Student: The target is a protein-tyrosine-phosphatase from the Terrabacteria group, possibly just one domain of it: MANYHELIEGKVYIGGENALLEALQEQEITDVFDLRDTGTKAEGFPEHVTRHHFPIVEDEGGQEDSVQAAIQAVTAAVNDGKTVYFHCAGGRNRTGTVATGVLLELGHAANVEEAEALAKEKRPDINIKQDMRDILKGFYSSK

The starting minibinder is: PPPPPAELAVREEREELRAILMALVRLIMSSGGARSEKAQELYEYYFRRRREVVRREREEEKEQQ

Here is the predicted structure of the unmutated complex.
């Protein structure tokens, strides 16, 4: 059985690509954010659901803008009252990174460490790599 | 005074591309239908341009080490 989790009750769901269609069948998701650097709309993707492609590239560096774009896009959708799902391939690094940022943007956590812990509580599979953690701290460890 | 070094020109190009990408995020999320789809296509184009600029910067930095 595919695996996805509820990050923010009734509003935000997260997982891997393999759980996308199950999440769409079980939840009233209207907007999907695909974070894969290369990927296409899944076969069987419903016409009434909007797919957004905000690619983030792993192990290449220079992803500050792509991470910021994904966080801002998801946050905008949630603030507009949408129910969302976002995913990368495995739902671990890139998904965890964006989940952490979304929690911070929506006020569910006070700092990067707290937001990451909350995200991992919801989805234990989350495993944010150091380069992505550095990006988040650059955005949110303000003075 | 000489023109800015190539490094400054690349940095300025990267910052311009960042501004374009962030404007496109706002357009994608604030619009719908064909307008949002066009903005998404432009986002992917400029994302690839930005990625190439970043790749070039990293290769130049390695050559200087």
């Amino acid at each position: 059985m595919a695996n996805y989790h509820e990050l923010i009750e009734g509003k935000v769901y997260i997982g891997g690509e393999n759980a996308l269609l199950e999440a769409l069948q079980e939840q009233e998701i209207t907007d999907v954010f695909d974070l894969r650097d290369t990927g296409t709309k899944a076969e069987g993707f419903p016409e009434h659901v909007t797919r957004h492609h905000f690619p983030i590239v792993e192990d290449e560096g220079g992803q500050e803008d792509s991470v910021q774009a994904a966080i801002q896009a998801v946050t905008a959708a949630v603030n507009d009252g949408k129910t969302v799902y976002f995913h990368c391939a495995g739902g671990r690094n890139r998904t965890g990174t964006v989940a952490t940022g979304v929690l911070l943007e929506l006020g569910h956590a006070a700092n990067v460490e707290e937001a990451e812990a909350l995200a991992k509580e919801k989805r234990p599979d989350i495993n944010i790599k150091q380069d992505m953690r550095d990006i988040l701290k650059g955005f949110y460890s303000s003075k | 005074p000489p023109p800015p070094p190539a490094e400054l020109a690349v940095r300025e190009e990267r910052e311009e591309l960042r501004a374009i990408l962030m404007a496109l995020v706002r357009l994608i999320m604030s619009s719908g239908g064909a307008r949002s789809e066009k903005a998404q296509e432009l986002y992917e184009y400029y994302f690839r341009r930005r990625r190439e600029v970043v790749r070039r910067e990293r290769e130049e930095e390695k050559e200087q080490q």

Tutor: Every complex we discuss is a computed model, and every binding outcome is a prediction rather than a measurement.

Student: The first mutant carries Gln40→Thr and Glu44→Asp in the binder's second helix. Both original residues hydrogen-bond to target His53, Gln40 through that residue's backbone. Is it a poorer binder than its parent, the starting design?

Tutor: Yes, it is predicted to be far poorer, with no reliable docking position. Both replacements are shorter and may fail to reach His53, though their effects can't be separated.

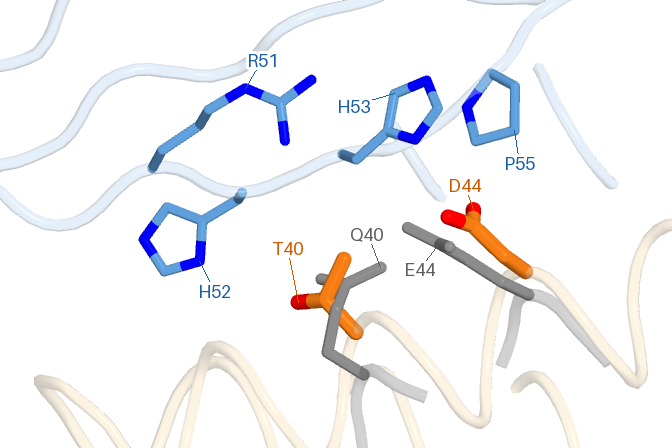
Gln40→Thr and Glu44→Asp near target His52, His53 and Pro55, with old side chains gray, new ones orange and target residues blue. Throughout, dashed lines are the polar contacts of just the one model drawn; the discussion ignores those that don't recur across predictions.

Student: Binder Phe47 rests against Pro55 and Val57 in a target loop. Is Phe47→Val likely to make the binder stickier?

Tutor: No, likely less sticky. Valine only grazes target Pro55 and Ser66, and a new salt bridge from binder Arg51 to target Asp37 doesn't compensate. The loop seems to need a larger nonpolar surface against it.

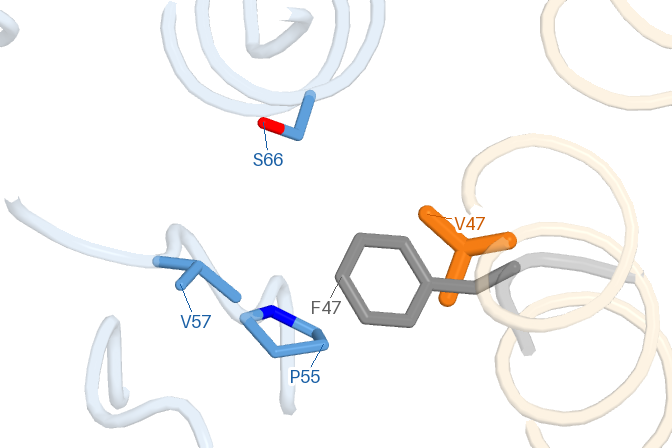
Phe47→Val beside target Pro55, Val57 and Ser66.

Student: Binder Tyr43 lies against target Phe54 and Ala69. Can a mutant with Tyr43→Phe and Phe47→Arg out-bind the parent?

Tutor: No, it is predicted to fall far short, and its placement is uncertain. Putting a charge against nonpolar Pro55 and Val57 is a plausible cause, but losing the tyrosine hydroxyl could also matter.

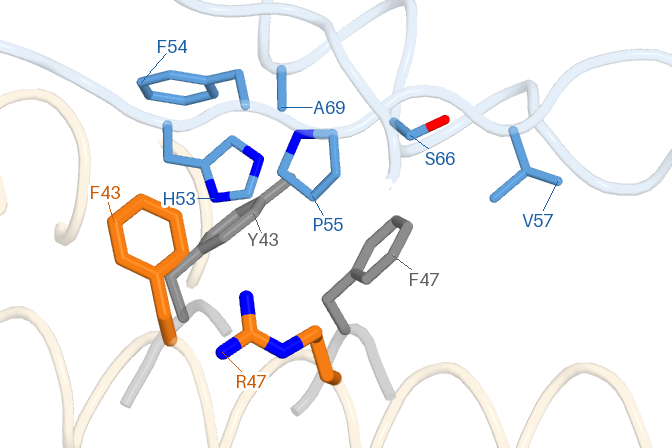
Tyr43→Phe and Phe47→Arg with target Phe54, Pro55, Val57 and Ala69.

Student: Binder Glu7, in the first helix, has no lasting target contact, while Arg58, in the second, hydrogen-bonds to the backbone of target Glu60. Tighter or looser binding after Glu7→Leu and Arg58→Met?

Tutor: Tighter, by prediction, so this becomes the parent. Met58 lies against target Gly61, binder Glu44 now also packs against His53, and Leu7 makes no stable contact. Glycine leaves the loop's backbone exposed, which may suit a flexible nonpolar side chain, but neither substitution can claim the gain alone.

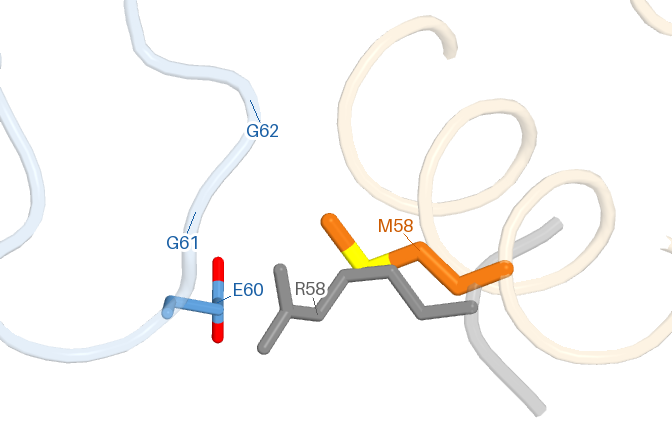
Arg58→Met beside target Glu60, Gly61 and Gly62.

Student: What happens to affinity with Gln40→Tyr and Phe47→Ala, at the positions touching target His53 and the Pro55 and Val57 patch?

Tutor: Predicted affinity falls steeply. Tyr40 hydrogen-bonds to target His52 instead, and Ala47 loses hold of the target. Binder Val25 picks up target Gln72, but the first helix loses its Arg18 salt bridge and Met22 packing with target Asp65, plus Met29's contact with Ala77. Removing the ring at 47 probably hurts, as it did with valine, though Tyr40 may contribute.

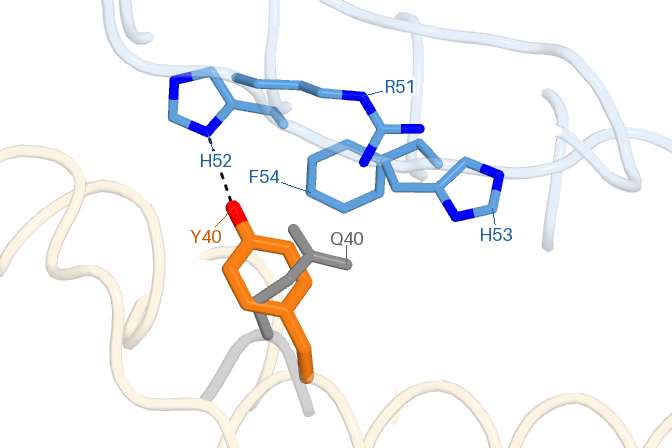
Gln40→Tyr near target His52, His53 and Phe54.

Student: Do Gln40→Phe and Glu44→Arg, replacing both binder residues that bond to target His53, compromise binding?

Tutor: Yes, severely in the prediction, and no convincing arrangement emerges. Phenylalanine's side chain can't make glutamine's hydrogen bond, and arginine reverses the charge beside His53. Either could upset the polar pairing with this strand.

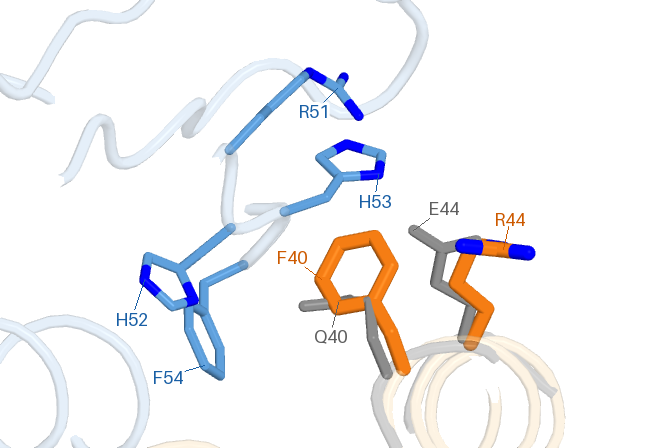
Gln40→Phe and Glu44→Arg laid onto the parent's pose, near target His52, His53 and Phe54.

Student: Binder Ile28, in the first helix, touches only target Phe54. Is the Ile28→Thr mutant a poorer binder than the parent?

Tutor: Yes, it is computed to be poorer. Thr28 has no persistent target contact, and packing also goes between binder Met22 and target Asp65, and between binder Glu44 and His53. Threonine is branched like isoleucine but smaller and more polar, so it probably covers the aromatic ring poorly.

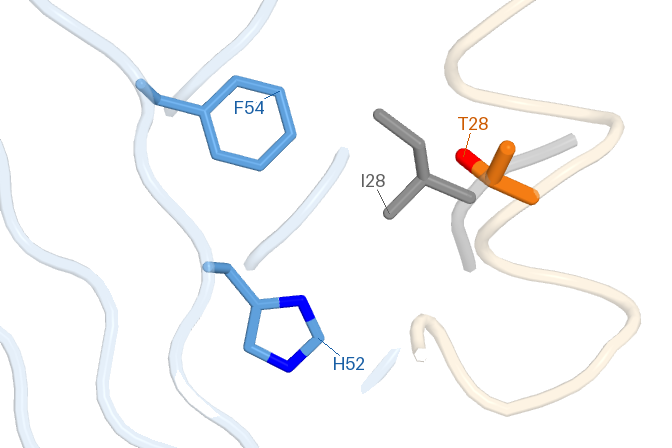
Ile28→Thr beside target His52 and Phe54.

Student: Binder Leu21 makes no consistent target contact, and Met58 sits on target Gly61. Are Leu21→Arg and Met58→Arg likely to make the binder stickier?

Tutor: No, likely much less sticky. Arg21 hydrogen-bonds to target Ser66, and Arg58 regains the Glu60 backbone while touching Gly61. Binder Arg50, however, loses a hydrogen bond the parent makes to the backbone of target Gly62. These contacts don't readily explain so large a drop. The starting design tolerates Arg58, which casts some suspicion on Arg21.

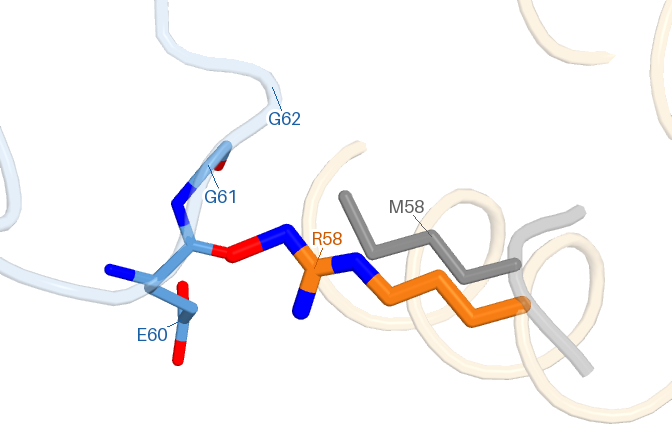
Met58→Arg beside target Glu60, Gly61 and Gly62.

Student: Binder Arg18 packs against target Asp65 and forms a salt bridge with it, and also hydrogen-bonds to Gln68. Can the Arg18→Lys mutant out-bind the parent?

Tutor: No, the prediction is a tie, so Arg18 stays. Lysine keeps the packing and salt bridge but drops the Gln68 bond. That bond appears dispensable when a positive charge still meets Asp65.

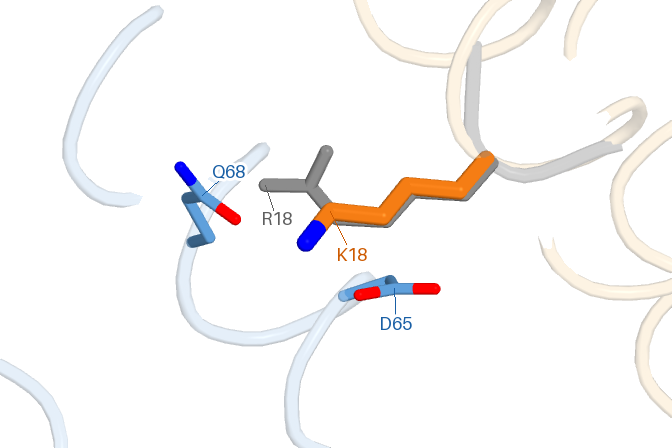
Arg18→Lys with target Asp65 and Gln68.

Student: Back to binder Phe47, on target Pro55 and Val57. Tighter or looser binding after Phe47→Trp?

Tutor: Tighter in the model, and this mutant is the new parent. Trp47 keeps that packing and adds hydrogen bonds to the Pro55 backbone and to target Ser66, although binder Met29 slips off Phe54. Tryptophan offers a broad ring plus an NH donor, which likely suits a nonpolar patch bordered by polar groups.

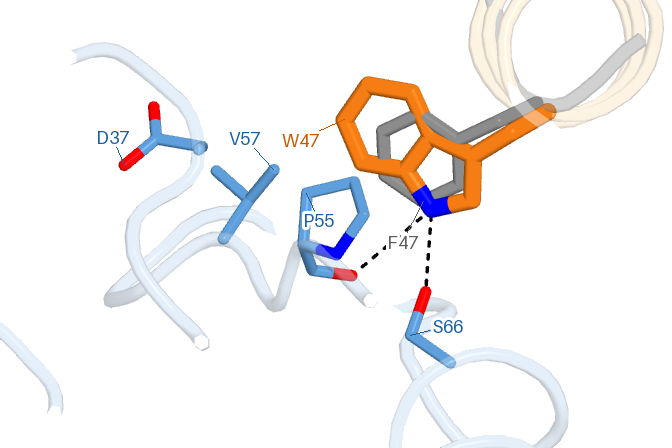
Phe47→Trp among target Asp37, Pro55, Val57 and Ser66.

Student: Binder Met29 nestles among target Phe33, His52, Ala73, Ala76 and Ala77. Binder Arg51 lies along target Val57 and Glu60, forming a salt bridge with the latter. What happens to affinity with Met29→Thr and Arg51→Ala?

Tutor: It is expected to fall sharply. Thr29 reaches only Ala73 and Ala76, and Ala51 no longer engages the target. Binder Gln40 gains target His52, but Met22 leaves Gln68 and Arg50 loses its Gly62 bond. An underfilled pocket and a missing salt bridge could both contribute.

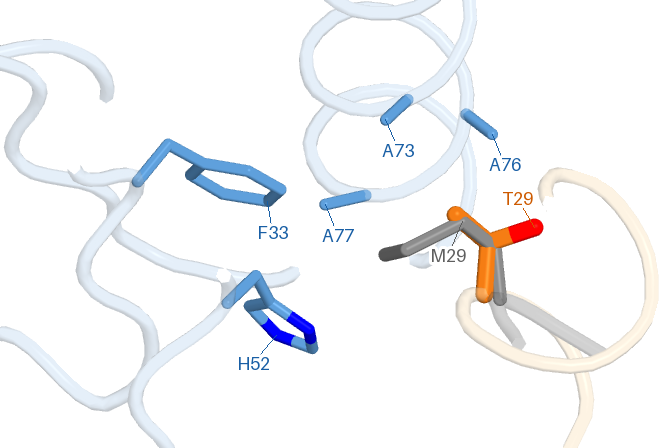
Met29→Thr with target Phe33, His52, Ala73, Ala76 and Ala77.

Student: Do Ile28→Ala and Met29→Leu compromise binding, given that Ile28 covers target Phe54 and Met29 occupies that pocket?

Tutor: Yes, the predicted loss is large. Ala28 is out of contact, and Leu29 retains just Phe33 and Ala73. Binder Val25 gains Phe54, while Met22 loses Gln68. Shrinking position 28 probably costs something again, and branched leucine may not extend through the pocket as methionine does.

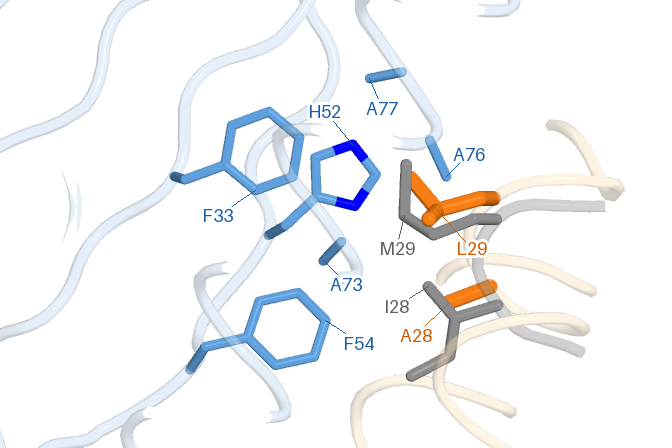
Ile28→Ala and Met29→Leu near target Phe33, His52, Phe54 and Ala73.

Student: Binder Arg50 has packing and a salt bridge with target Asp65, plus its bond to the Gly62 backbone. Is the Arg50→Ser mutant a poorer binder?

Tutor: No, it is predicted to be equivalent, and the parent stays. Ser50 merely brushes Asp65, but binder Arg14 forms salt bridges with target Glu64 and Asp65, and binder Val54 meets Gly62. Neighboring residues may be making up the loss.

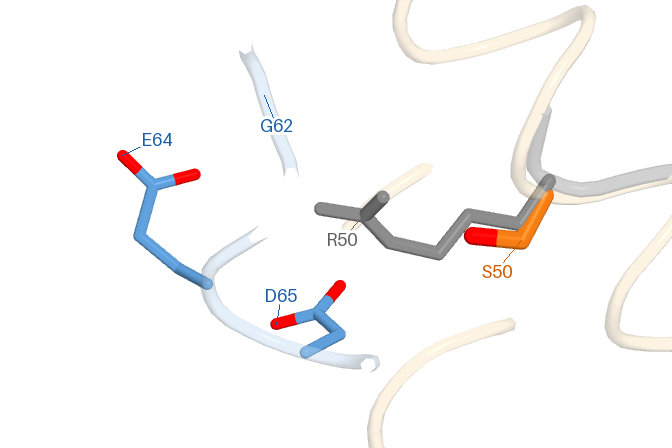
Arg50→Ser beside target Gly62, Glu64 and Asp65.

Student: At the same position, facing target Gly62 and Asp65, is Arg50→Lys likely to make the binder stickier?

Tutor: No, likely unchanged, so it isn't adopted. Lys50 keeps the Gly62 bond and Asp65 packing without the salt bridge, and binder Val25 gains Phe54. Together with serine, this suggests that Arg50's salt bridge is optional.

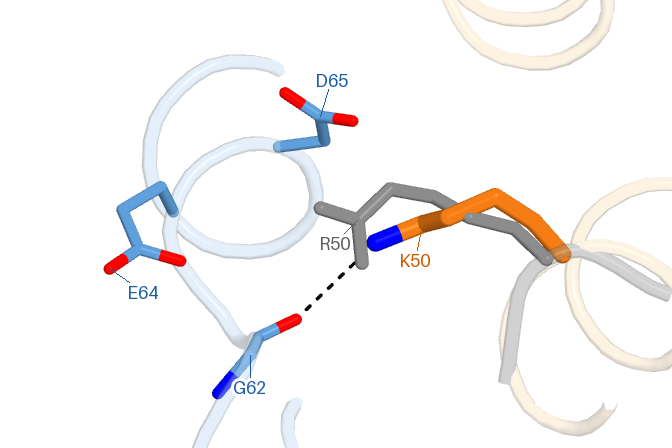
Arg50→Lys beside target Gly62, Glu64 and Asp65.

Student: Can a mutant with Met29→Lys, in the pocket by target Phe33, and Arg50→Met, beside Asp65, out-bind the parent?

Tutor: No, it falls far short in the prediction. Lys29 touches only Ala76, and Met50 hardly meets Asp65. Binder Arg14, Gln40 and Val54 gain contacts, but Met22 loses target Asp65 and Gln68, and Ile28 loses Phe54. Since position 50 tolerates other changes, the likelier cause is a charge at a largely nonpolar pocket, though that isn't isolated here.

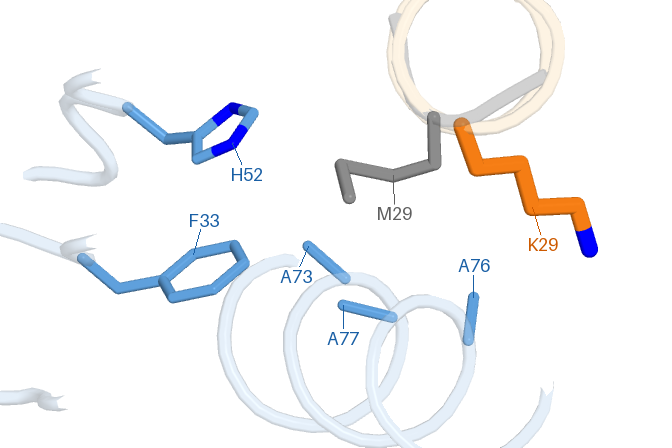
Met29→Lys with target Phe33, His52, Ala73, Ala76 and Ala77.

Student: Tighter or looser binding after Met29→Ser alone, in that same pocket between the target's strands and helix?

Tutor: Looser, by prediction. Ser29 just skims Ala73 and Ala76 and no longer reaches Phe33, His52 or Ala77. This single substitution shows that Met29 matters in the model, probably because it fills space that a small polar side chain leaves empty.

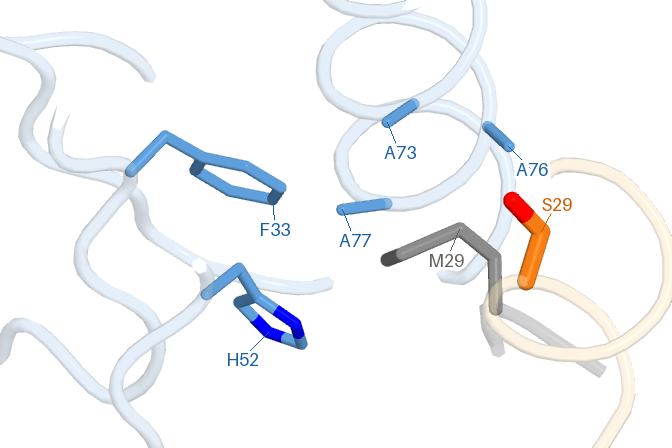
Met29→Ser with target Phe33, His52, Ala73, Ala76 and Ala77.

Student: Along the target helix, binder Met22 contacts Asp65, Gln68 and Ala69, and binder Val25 contacts Ala69, Gln72 and Ala73. What happens to affinity with Met22→Phe and Val25→Leu?

Tutor: Predicted affinity holds steady, so neither is kept. Phe22 adds Gln72, and Leu25 trades Gln72 for Phe54. Binder Met29 and Val54 gain target Phe54 and Gly62 respectively, while Tyr43 loses Ala69 and Arg50 its Gly62 bond. This face seems to accept larger nonpolar residues, with gains and losses perhaps cancelling.

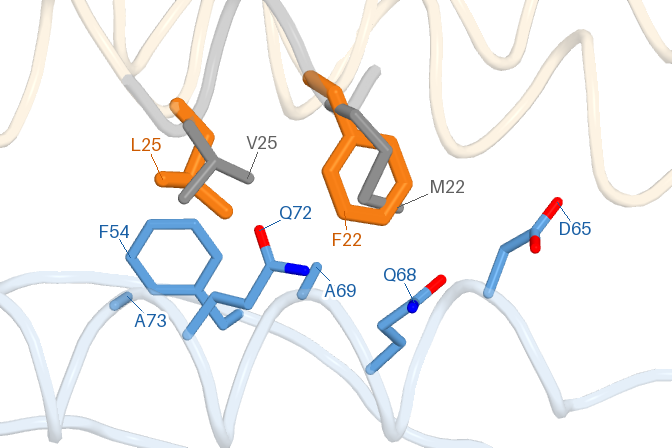
Met22→Phe and Val25→Leu along target Phe54, Asp65, Gln68, Ala69, Gln72 and Ala73.

Student: Does Met29→Phe, again in the pocket lined by target Phe33, His52 and the alanines, compromise binding?

Tutor: Yes, the model says it does. Phe29 keeps most of methionine's partners, swapping Ala77 for Phe54, and binder Val25 also gains Phe54. The contacts alone don't explain the decline. A rigid ring may fit less comfortably than a slender, flexible chain.

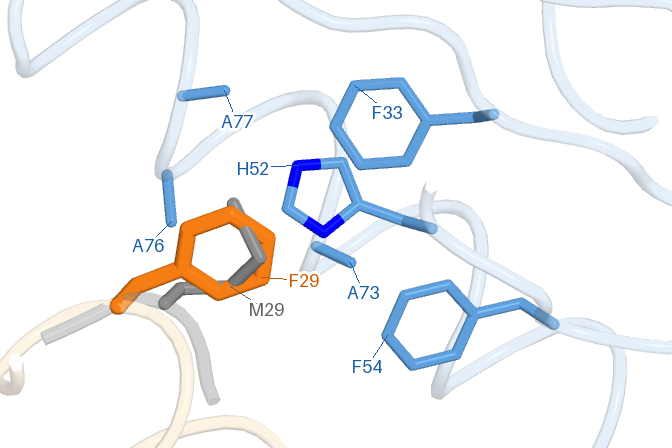
Met29→Phe among target Phe33, His52, Phe54, Ala73, Ala76 and Ala77.

Student: Binder Arg18 pairs with target Asp65, and Tyr43 lies on target Phe54 and Ala69. Is a mutant with Arg18→Met and Tyr43→Thr a poorer binder?

Tutor: Yes, it is predicted to be far poorer, with no trustworthy binding geometry. It gives up both the charge that lysine preserved and an aromatic ring, and either loss could be responsible.

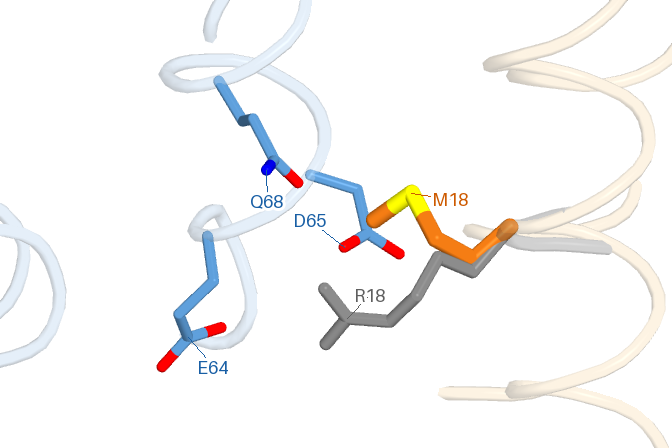
Arg18→Met laid onto the parent's pose, near target Glu64, Asp65 and Gln68.

Student: Which design is best overall?

Tutor: The one carrying Glu7→Leu, Phe47→Trp and Arg58→Met. It is predicted to bind far better than the start, with a confidently modeled interface: PPPPPALLAVREEREELRAILMALVRLIMSSGGARSEKAQELYEYYWRRRREVVRREMEEEKEQQ

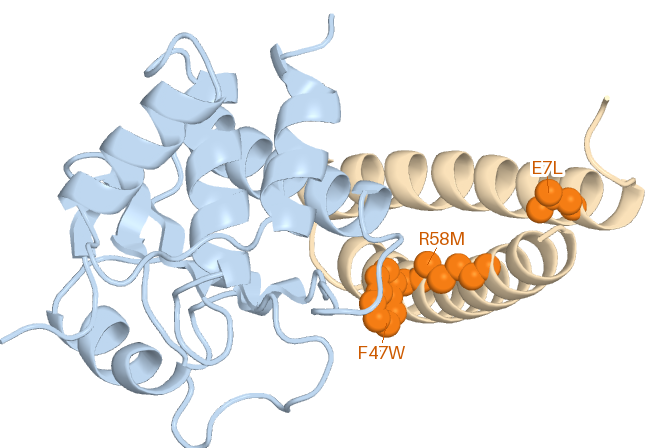
The final complex, with the target pale blue, the binder pale orange and side chains that differ from the start as orange spheres.

Student: So what does this target want from a binder?

Tutor: The predictions favor well-fitted nonpolar packing, most clearly at binder positions 28, 29 and 47. Ile28 covers target Phe54, and flexible Met29 fills the pocket between Phe33, His52 and the helix alanines. Position 47 wants a large aromatic against Pro55 and Val57, preferably tryptophan with its hydrogen bonds. Positions 22 and 25 accept somewhat larger nonpolar residues without a net gain.

Around that core, they favor keeping a positive charge at 18 for target Asp65, Gln40 and Glu44 for His53, Tyr43 on Phe54, binder Arg51 for Glu60, and Met58 on Gly61. The case for these is less direct, since they were removed or introduced only in paired substitutions. Position 50 is forgiving despite its salt bridge.

The predictions argue against shrinking positions 28, 29 or 47, putting charges into their nonpolar sites, forcing a ring into 29, or replacing both partners of His53.